# Fitting a minibinder to a deazaflavin-dependent nitroreductase

The target is a deazaflavin-dependent nitroreductase family protein from Halieaceae, possibly a single domain of it: MGLLQTNLVERALSQPSVIKWLKRIVPPLDLFLLRTSRGWLNTAMQSVALLETTGAKSGQQREIATLCMPHAADFVLVGSNWGQDRDPAWAHNLRANPKPRVSFRGYVGEAYARELVGEERALVWQKLVEFNPQYARYQQGTQRQLPLFLLSRTL

The starting design is a 65-residue minibinder: DEEELKKKMKRLKKYIKKNVKNKFIKEFALEILKNLENAKDFSYDEYEIKFKYLTKFVKFVVKLQ

Predicted starting complex, target first:
């Protein structure tokens, strides 16, 4: 949730009703900004993608904003689930249906998701931690190995 | 260049303060602009694209008022 910057949060903390209001408005606003900007805008101006997956159980489309690292012509997602001990739902969805739609830095279209393992995962993980040190902190907070997915553009 | 982008950001800041009527939306737009100013690991072209979309969002908000 990049919209809850320290300055904005500090002002909101003086008014509990404002905090509740922000929590209900901020997530839909991020999805709107990402959708209308081809993945360029989010409130925190972080490296965030709009990801659309097919639910593994329901078959229904799921839409989420998640941190994303550019990797050559491809994209990398990390299943940190904001530090929780469970993989995020989109990781399960990608395993079942590896053709998400992605909006990220001007790309809008289908991608093919491949879970990274072994040596390839280790090399990409090093780049992820350099890109955003918070990923190392998320990994330190759990015993599960955070899943990594490489998303390749489809022509 | 970086100097022209900084001038454009200052102009957008003034535009938001003057034209966005809703107090919460005004502060929100100013915070997004501040986050763009402080963003890391983007090329100049990427900053410029983000700035264009932010300008579109602000003008859209003003149009709906």
């Amino acid at each position: 949730m990049g919209l809850l910057q320290t300055n904005l949060v500090e002002r909101a903390l003086s008014q509990p009703s404002v905090i509740k209001w922000l929590k209900r408005i901020v997530p839909p606003l991020d999805l709107f900004l990402l959708r209308t900007s081809r993945g360029w805008l989010n409130t925190a101006m972080q490296s965030v993608a709009l990801l659309e997956t097919t639910g593994a159980k329901s078959g229904q489309q799921r839409e989420i904003a998640t941190l994303c690292m550019p990797h050559a012509a491809d994209f990398v997602l990390v299943g940190s689930n904001w530090g929780q001990d469970r993989d995020p739902a989109w990781a399960h969805n990608l395993r079942a249906n590896p053709k998400p739609r992605v909006s990220f830095r001007g790309y809008v279209g289908e991608a093919y998701a491949r879970e990274l393992v072994g040596e390839e995962r280790a090399l990409v993980w090093q780049k992820l931690v350099e890109f955003n040190p918070q990923y190392a902190r998320y990994q330190q907070g759990t015993q599960r190995q955070l899943p990594l997915f490489l998303l390749s553009r489809t022509l | 260049d970086e100097e022209e982008l900084k001038k454009k950001m200052k102009r957008l800041k003034k535009y938001i303060k003057k034209n966005v009527k809703n107090k919460f939306i005004k502060e929100f737009a100013l915070e997004i602009l501040k986050n763009l100013e402080n963003a890391k690991d983007f090329s100049y072209d990427e900053y410029e694209i983000k700035f264009k979309y932010l300008t579109k969002f602000v003008k859209f908000v003003v149009k709906l008022q």

The target site combines a greasy helical stretch, including Leu29, Phe32 and Leu33, with a loop from Ser37 to Ser47 and nearby Arg105. The binder faces it with helices 2 and 3.

All structures and effects here are computed, and none is confirmed by experiment. Each mutation alters the binder, and each mutant is built on and compared with the baseline, the best design so far.

## Facing the target's Trp40–Met45 loop

What does p.Asn35Ser + p.Phe42Ile do? Asn35 hydrogen-bonds to the backbone of target Thr43 and touches Ala44 and Met45, while Phe42 rests on target Arg105.

Result: The pair is expected to hurt badly, leaving no reliable pose. Serine may be too short for the backbone bond, though either mutation could be responsible.

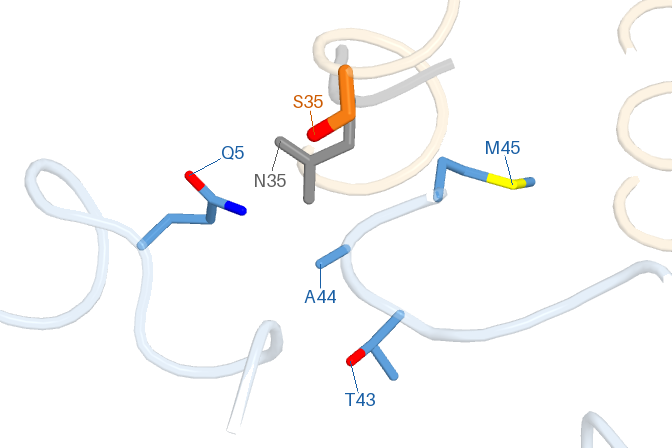
p.Asn35Ser overlaid on the baseline pose near target Thr43, Ala44 and Met45, with the old side chain gray, the new orange and the target blue. Only one of the repeated predictions is pictured each time, with dashes for its possible hydrogen bonds; the discussion ignores those that don't recur across predictions.

How does p.Ile32Trp + p.Tyr53Asp fare? Ile32 meets target Thr43 and Met45; Tyr53 lies against target Ser37, Trp40 and Leu41.

Result: It is expected to hurt severely, with no dependable placement. Tryptophan may crowd the loop, and aspartate brings charge to a largely greasy surface.

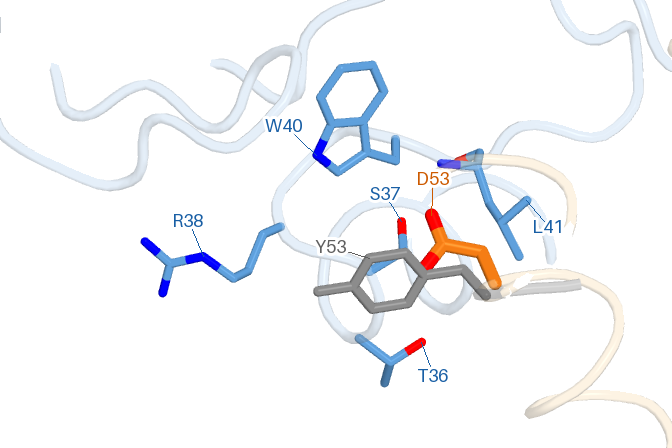
p.Tyr53Asp overlaid on the baseline pose beside target Ser37, Trp40 and Leu41.

What about p.Phe42Tyr + p.Tyr53Asp, changing the ring on target Arg105 and the one beside target Trp40?

Result: This too is expected to hurt greatly, and the pose is uncertain. The shared Asp53 is the likely suspect, though it is never tested alone.

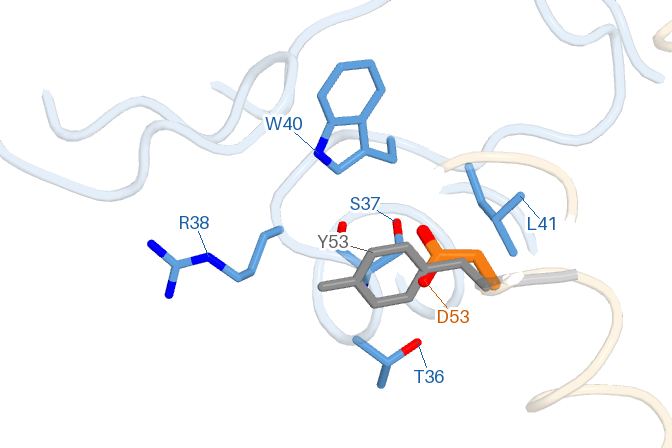
p.Tyr53Asp on the baseline pose, with target Thr36, Trp40 and Leu41.

What happens with p.Ile49Asn + p.Lys50Arg? Both original residues touch target Trp40; Lys50 also bonds to its backbone and contacts target Met45.

Result: The pair is expected to help and becomes the baseline. Those contacts persist, although Arg50 sits near the like-charged target Arg105 and binder Phe42 loses touch with that residue. Arginine's extra hydrogen-bond donors may suit the loop's backbone carbonyls, but the credit cannot be divided.

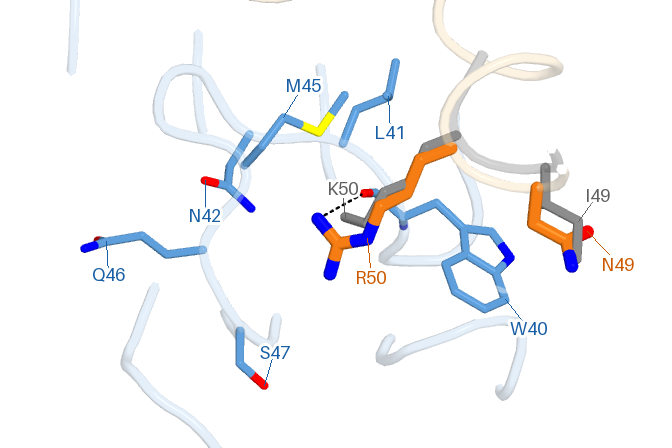
p.Ile49Asn + p.Lys50Arg near target Trp40, Met45 and Gln46.

## Between the target's helix and loop

What comes of p.Ile32Met + p.Lys34Leu? Ile32 contacts target Thr43 and Met45, while Lys34 has no steady partner.

Result: These mutations are expected to help, and both are kept. Met32 adds target Leu33 and Leu41 to its contacts, whereas Leu34 only grazes target Asn7. Elsewhere, binder Phe28 gains target Val26 and binder Leu54 gains target Met45. Methionine's flexible reach probably fills the space between helix and loop.

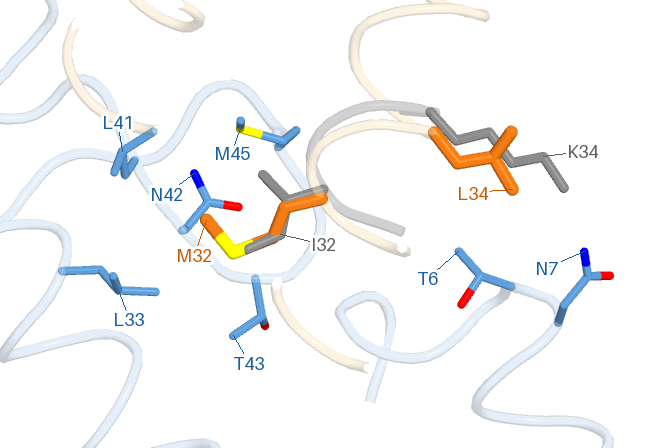
p.Ile32Met + p.Lys34Leu with target Asn7, Leu33, Leu41 and Met45.

How about p.Arg50Leu + p.Phe57Leu? Arg50 now bonds to the backbone of target Trp40 and Gln46, and Phe57 covers target Phe32 and Leu33.

Result: No trustworthy pose emerges, so the pair is expected to hurt heavily. Leucine's side chain cannot make those bonds, and it offers less surface than phenylalanine.

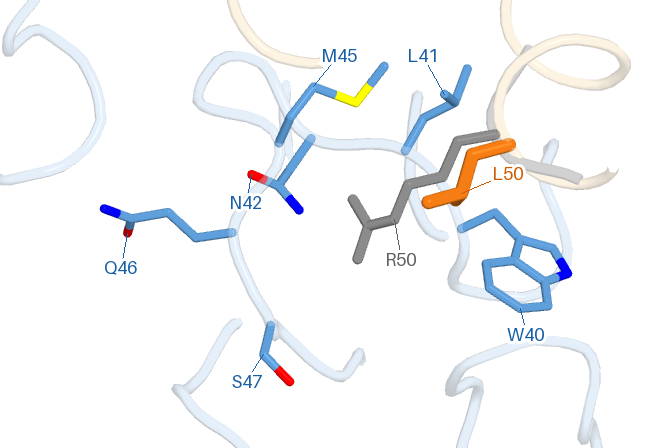
p.Arg50Leu overlaid on the baseline pose near target Trp40, Met45 and Gln46.

Where does p.Met32Phe + p.Glu46His lead? Met32 nestles among target Leu33, Leu41, Thr43 and Met45. Glu46 touches target Trp40 and forms a salt bridge with target Arg105.

Result: It is expected to hurt sharply, with the placement unresolved. A rigid ring may not fit methionine's space, and histidine lacks the bridge's negative charge.

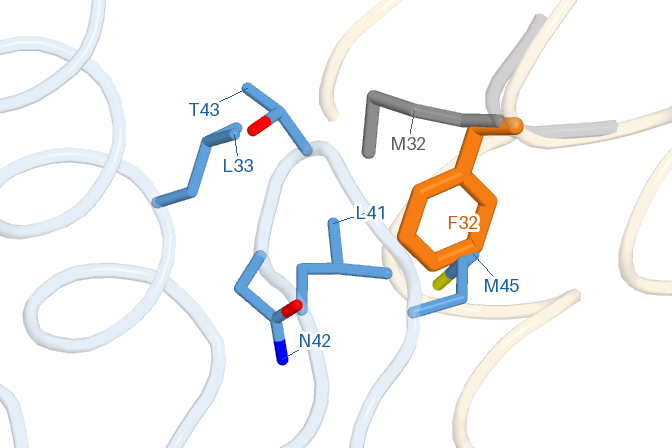
p.Met32Phe on the baseline pose among target Leu33, Leu41 and Met45.

## Along the contact surface

What does p.Phe24Ile do, at a residue resting on target Trp21?

Result: This single mutation is expected to help and joins the baseline. Ile24 touches the same tryptophan, so the contacts do not explain the gain.

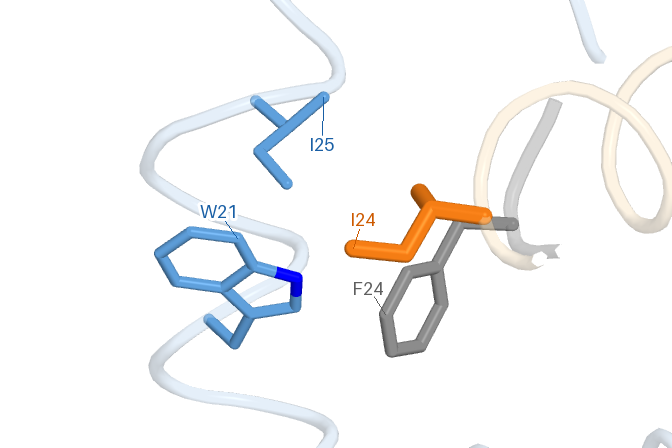
p.Phe24Ile beside target Trp21 and Ile25.

What follows from p.Glu46Lys + p.Asn49Ser? Both original residues contact target Trp40, and Glu46 pairs with target Arg105.

Result: The mutant is expected to hurt badly and has no convincing pose. Lysine probably turns attraction to that arginine into repulsion, though Ser49 may contribute.

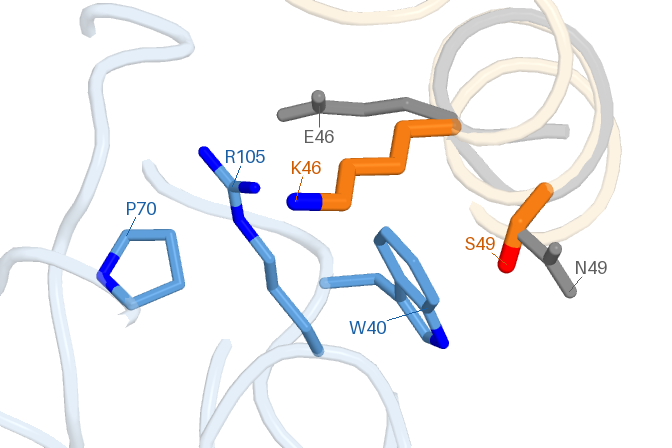
p.Glu46Lys + p.Asn49Ser overlaid on the baseline pose near target Trp40 and Arg105.

How does p.Glu31Phe + p.Tyr53Val compare? Glu31 has no steady contact in this baseline; Tyr53 meets target Ser37, Trp40 and Leu41.

Result: Little change is expected, and the baseline stays. Phe31 reaches target Thr43, Val53 keeps target Trp40 and Leu41, and other contacts shift both ways. Position 53 may need a nonpolar surface more than a ring.

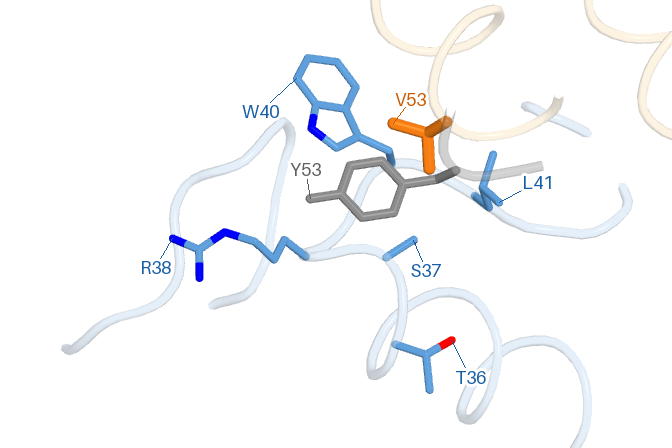
p.Tyr53Val beside target Ser37, Trp40 and Leu41.

What about p.Phe28Thr + p.Arg50Phe? Phe28 sits among target Leu22, Ile25, Val26, Leu29 and Thr43. Arg50 bonds to the backbone of target Trp40, Met45 and Gln46.

Result: The pair is expected to hurt. Thr28 merely brushes target Leu29 and Thr43, while Phe50 touches target Trp40 and Met45 without the hydrogen bonds. Binder Ile24 and Phe57 also lose contacts. Both thinner packing and missing bonds plausibly matter.

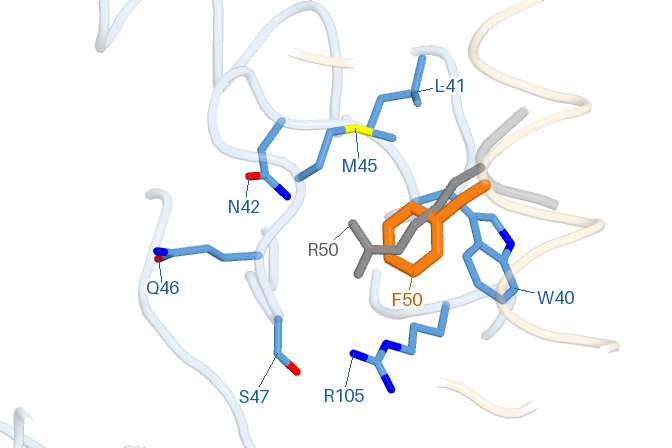
p.Arg50Phe near target Trp40, Met45 and Gln46.

What does p.Glu31Leu + p.Leu34Lys change? Glu31 lacks a steady partner, and Leu34 now skims target Gln5.

Result: It is expected to be about neutral and is not kept. Leu31 grazes target Thr43, Lys34 finds no lasting contact, and binder Asn35 loses its backbone bond to target Ala44. Tolerating lysine again hints that Met32 supplied the earlier gain.

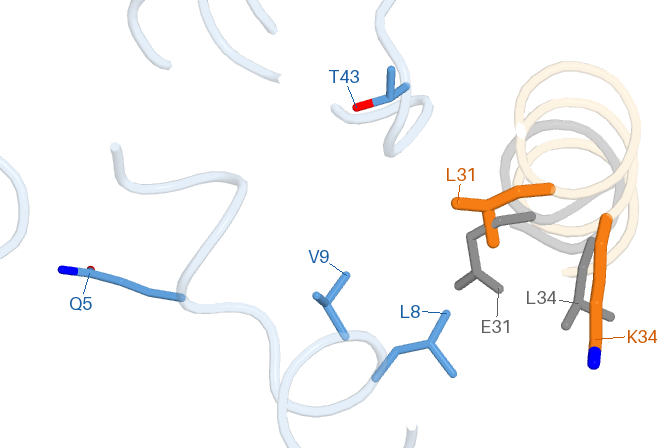
p.Glu31Leu + p.Leu34Lys with target Gln5, Leu8 and Thr43.

## Binder helix 2 and its neighbors

How does p.Met32Ser + p.Asn49Leu fare? Met32 spans target Leu33 and the loop, and Asn49 leans on target Trp40.

Result: It is expected to hurt severely, without a reliable pose. Small, polar serine likely leaves a gap; Leu49 seems less suspect, since the starting design has isoleucine there.

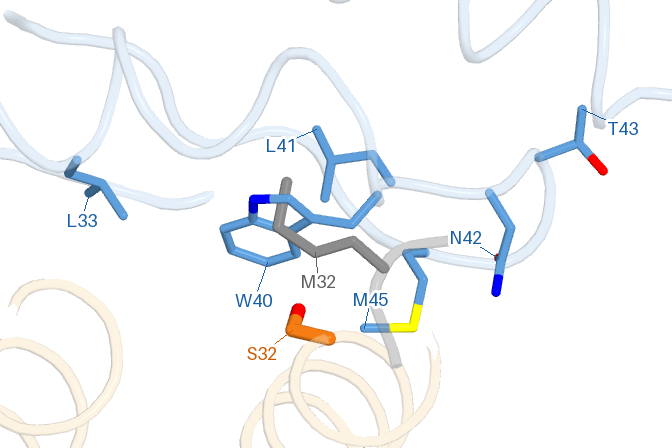
p.Met32Ser among target Leu33, Leu41 and Met45.

What happens with p.Phe28Tyr + p.Met32Val? Both original residues touch target Thr43, with Phe28 also on target Leu29 and Met32 on target Leu33.

Result: The pose becomes uncertain, and the pair is expected to hurt greatly. Tyrosine adds a hydroxyl in greasy surroundings while valine shortens the reach; either could matter.

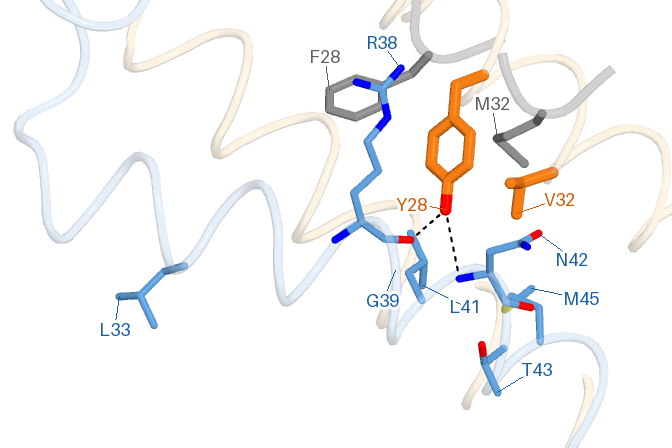
p.Phe28Tyr + p.Met32Val with target Leu33, Leu41 and Thr43.

What does p.Asp41Ile do, at a binder loop residue with no steady target contact?

Result: It is expected to make little difference, so Asp41 stays. Ile41 reaches target Phe131 and binder Glu31 pairs with target Arg11. Losses may offset these gains: binder Asn35 drops its backbone bond and Arg50 its packing on target Met45.

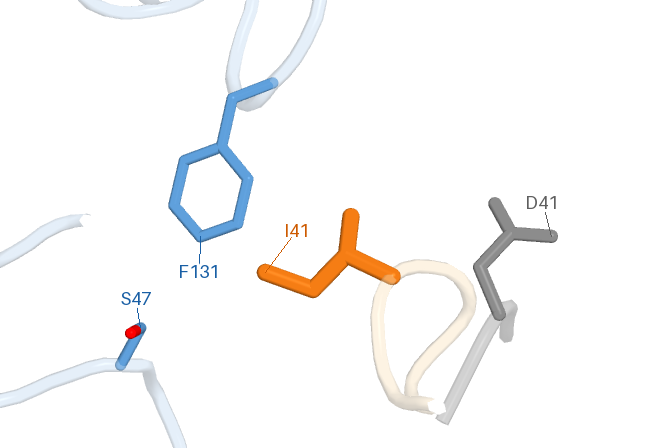
p.Asp41Ile near target Ser47 and Phe131.

## The target's helical patch and loop backbone

What about p.Phe28Tyr + p.Arg50Asn? Phe28 lies on the target's helical patch, and Arg50 bonds to the target loop's backbone.

Result: This mutant is expected to hurt heavily, with no secure placement. Asparagine can donate hydrogen bonds but may fall short of the loop, and Tyr28 could be responsible instead.

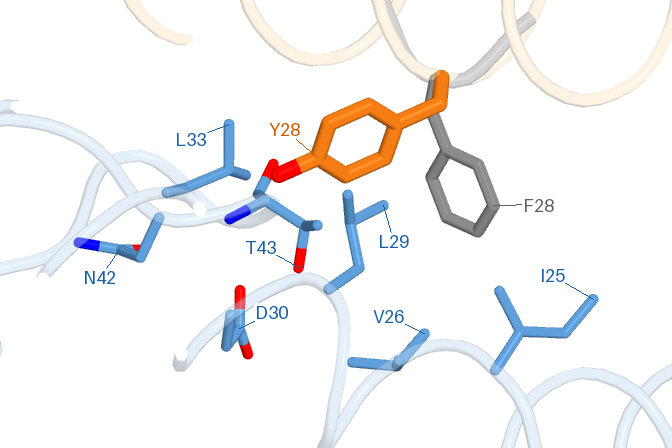
p.Phe28Tyr overlaid on the baseline pose near target Val26, Leu29 and Thr43.

How does p.Arg50Leu + p.Phe60Ile turn out? Arg50 engages target Trp40, Met45 and Gln46, while Phe60 only brushes target Phe32.

Result: It is expected to hurt badly, again lacking a dependable pose. Since Phe60 makes so little contact, losing arginine's bonds is the likelier cause.

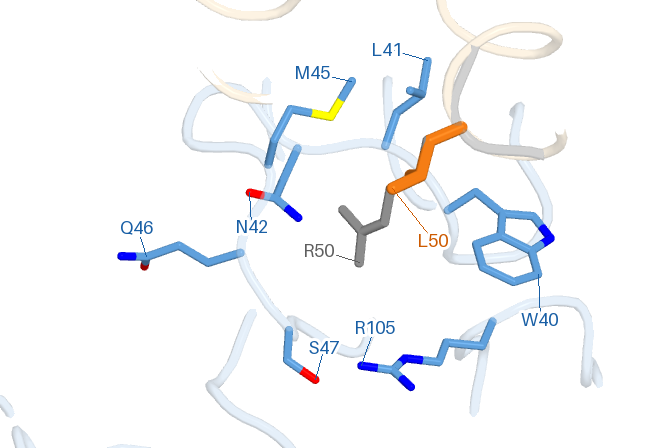
p.Arg50Leu on the baseline pose with target Trp40, Met45 and Gln46.

What does p.Phe28Tyr do alone, where the ring meets target Leu22, Ile25, Val26, Leu29 and Thr43?

Result: One added hydroxyl is expected to hurt severely, leaving no credible pose. Burying it among nonpolar side chains is probably costly. This alone could explain both earlier Tyr28 mutants, so they say little about Val32 or Asn50.

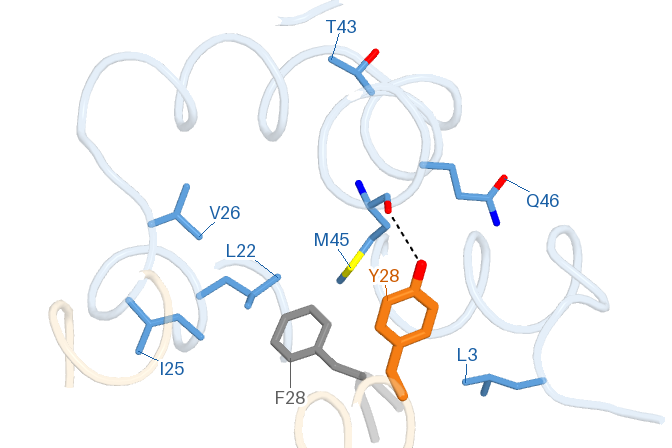
p.Phe28Tyr near target Leu22, Ile25, Val26 and Thr43.

What comes of p.Arg50Tyr + p.Tyr53Asp? Both original residues contact target Trp40, with Arg50 also bonding to the loop backbone.

Result: The pair is expected to hurt greatly, and its placement is unresolved. Tyrosine probably cannot reproduce arginine's bonds, but Asp53 accompanies a large drop every time it appears.

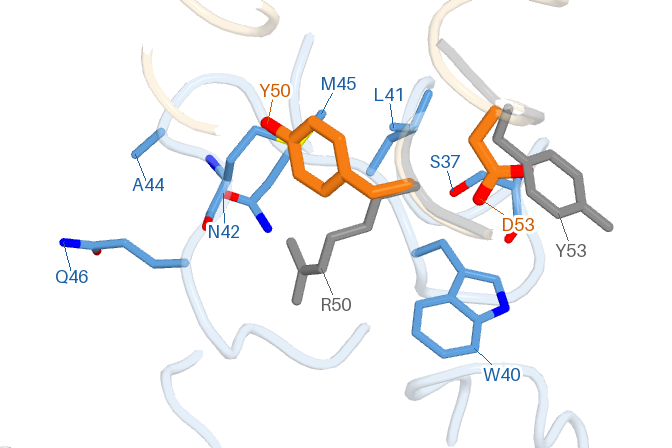
p.Arg50Tyr + p.Tyr53Asp overlaid on the baseline pose near target Trp40, Leu41 and Met45.

## What this target wants

The best design carries p.Phe24Ile + p.Ile32Met + p.Lys34Leu + p.Ile49Asn + p.Lys50Arg. It is predicted to be far better than the start, with a confidently modelled interface: DEEELKKKMKRLKKYIKKNVKNKIIKEFALEMLLNLENAKDFSYDEYENRFKYLTKFVKFVVKLQ

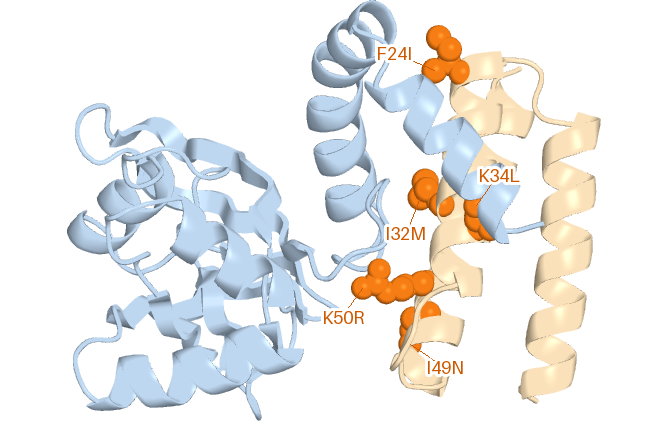
The final complex, with the target pale blue, the binder pale orange and side chains that differ from the start as orange spheres.

On binder helix 2, the predictions favor isoleucine at 24 against target Trp21, phenylalanine at 28 on the helical patch, and flexible methionine at 32 between helix and loop. Asn35 adds a bond to the target's backbone, and Leu36 covers target Met45.

On binder helix 3, they favor an acid at 46 opposite target Arg105, and a long hydrogen-bond donor at 50, with Arg50 and Asn49 together the best pairing tried. Nonpolar surfaces at 53, 54 and 57 complete the packing. Binder positions 31, 34 and 41 appear tolerant.

The clearest thing to avoid is tyrosine at 28. On evidence from paired mutations, the predictions also disfavor aspartate at 53, rings or serine at 32, losing the acid at 46, and leucine or rings at 50.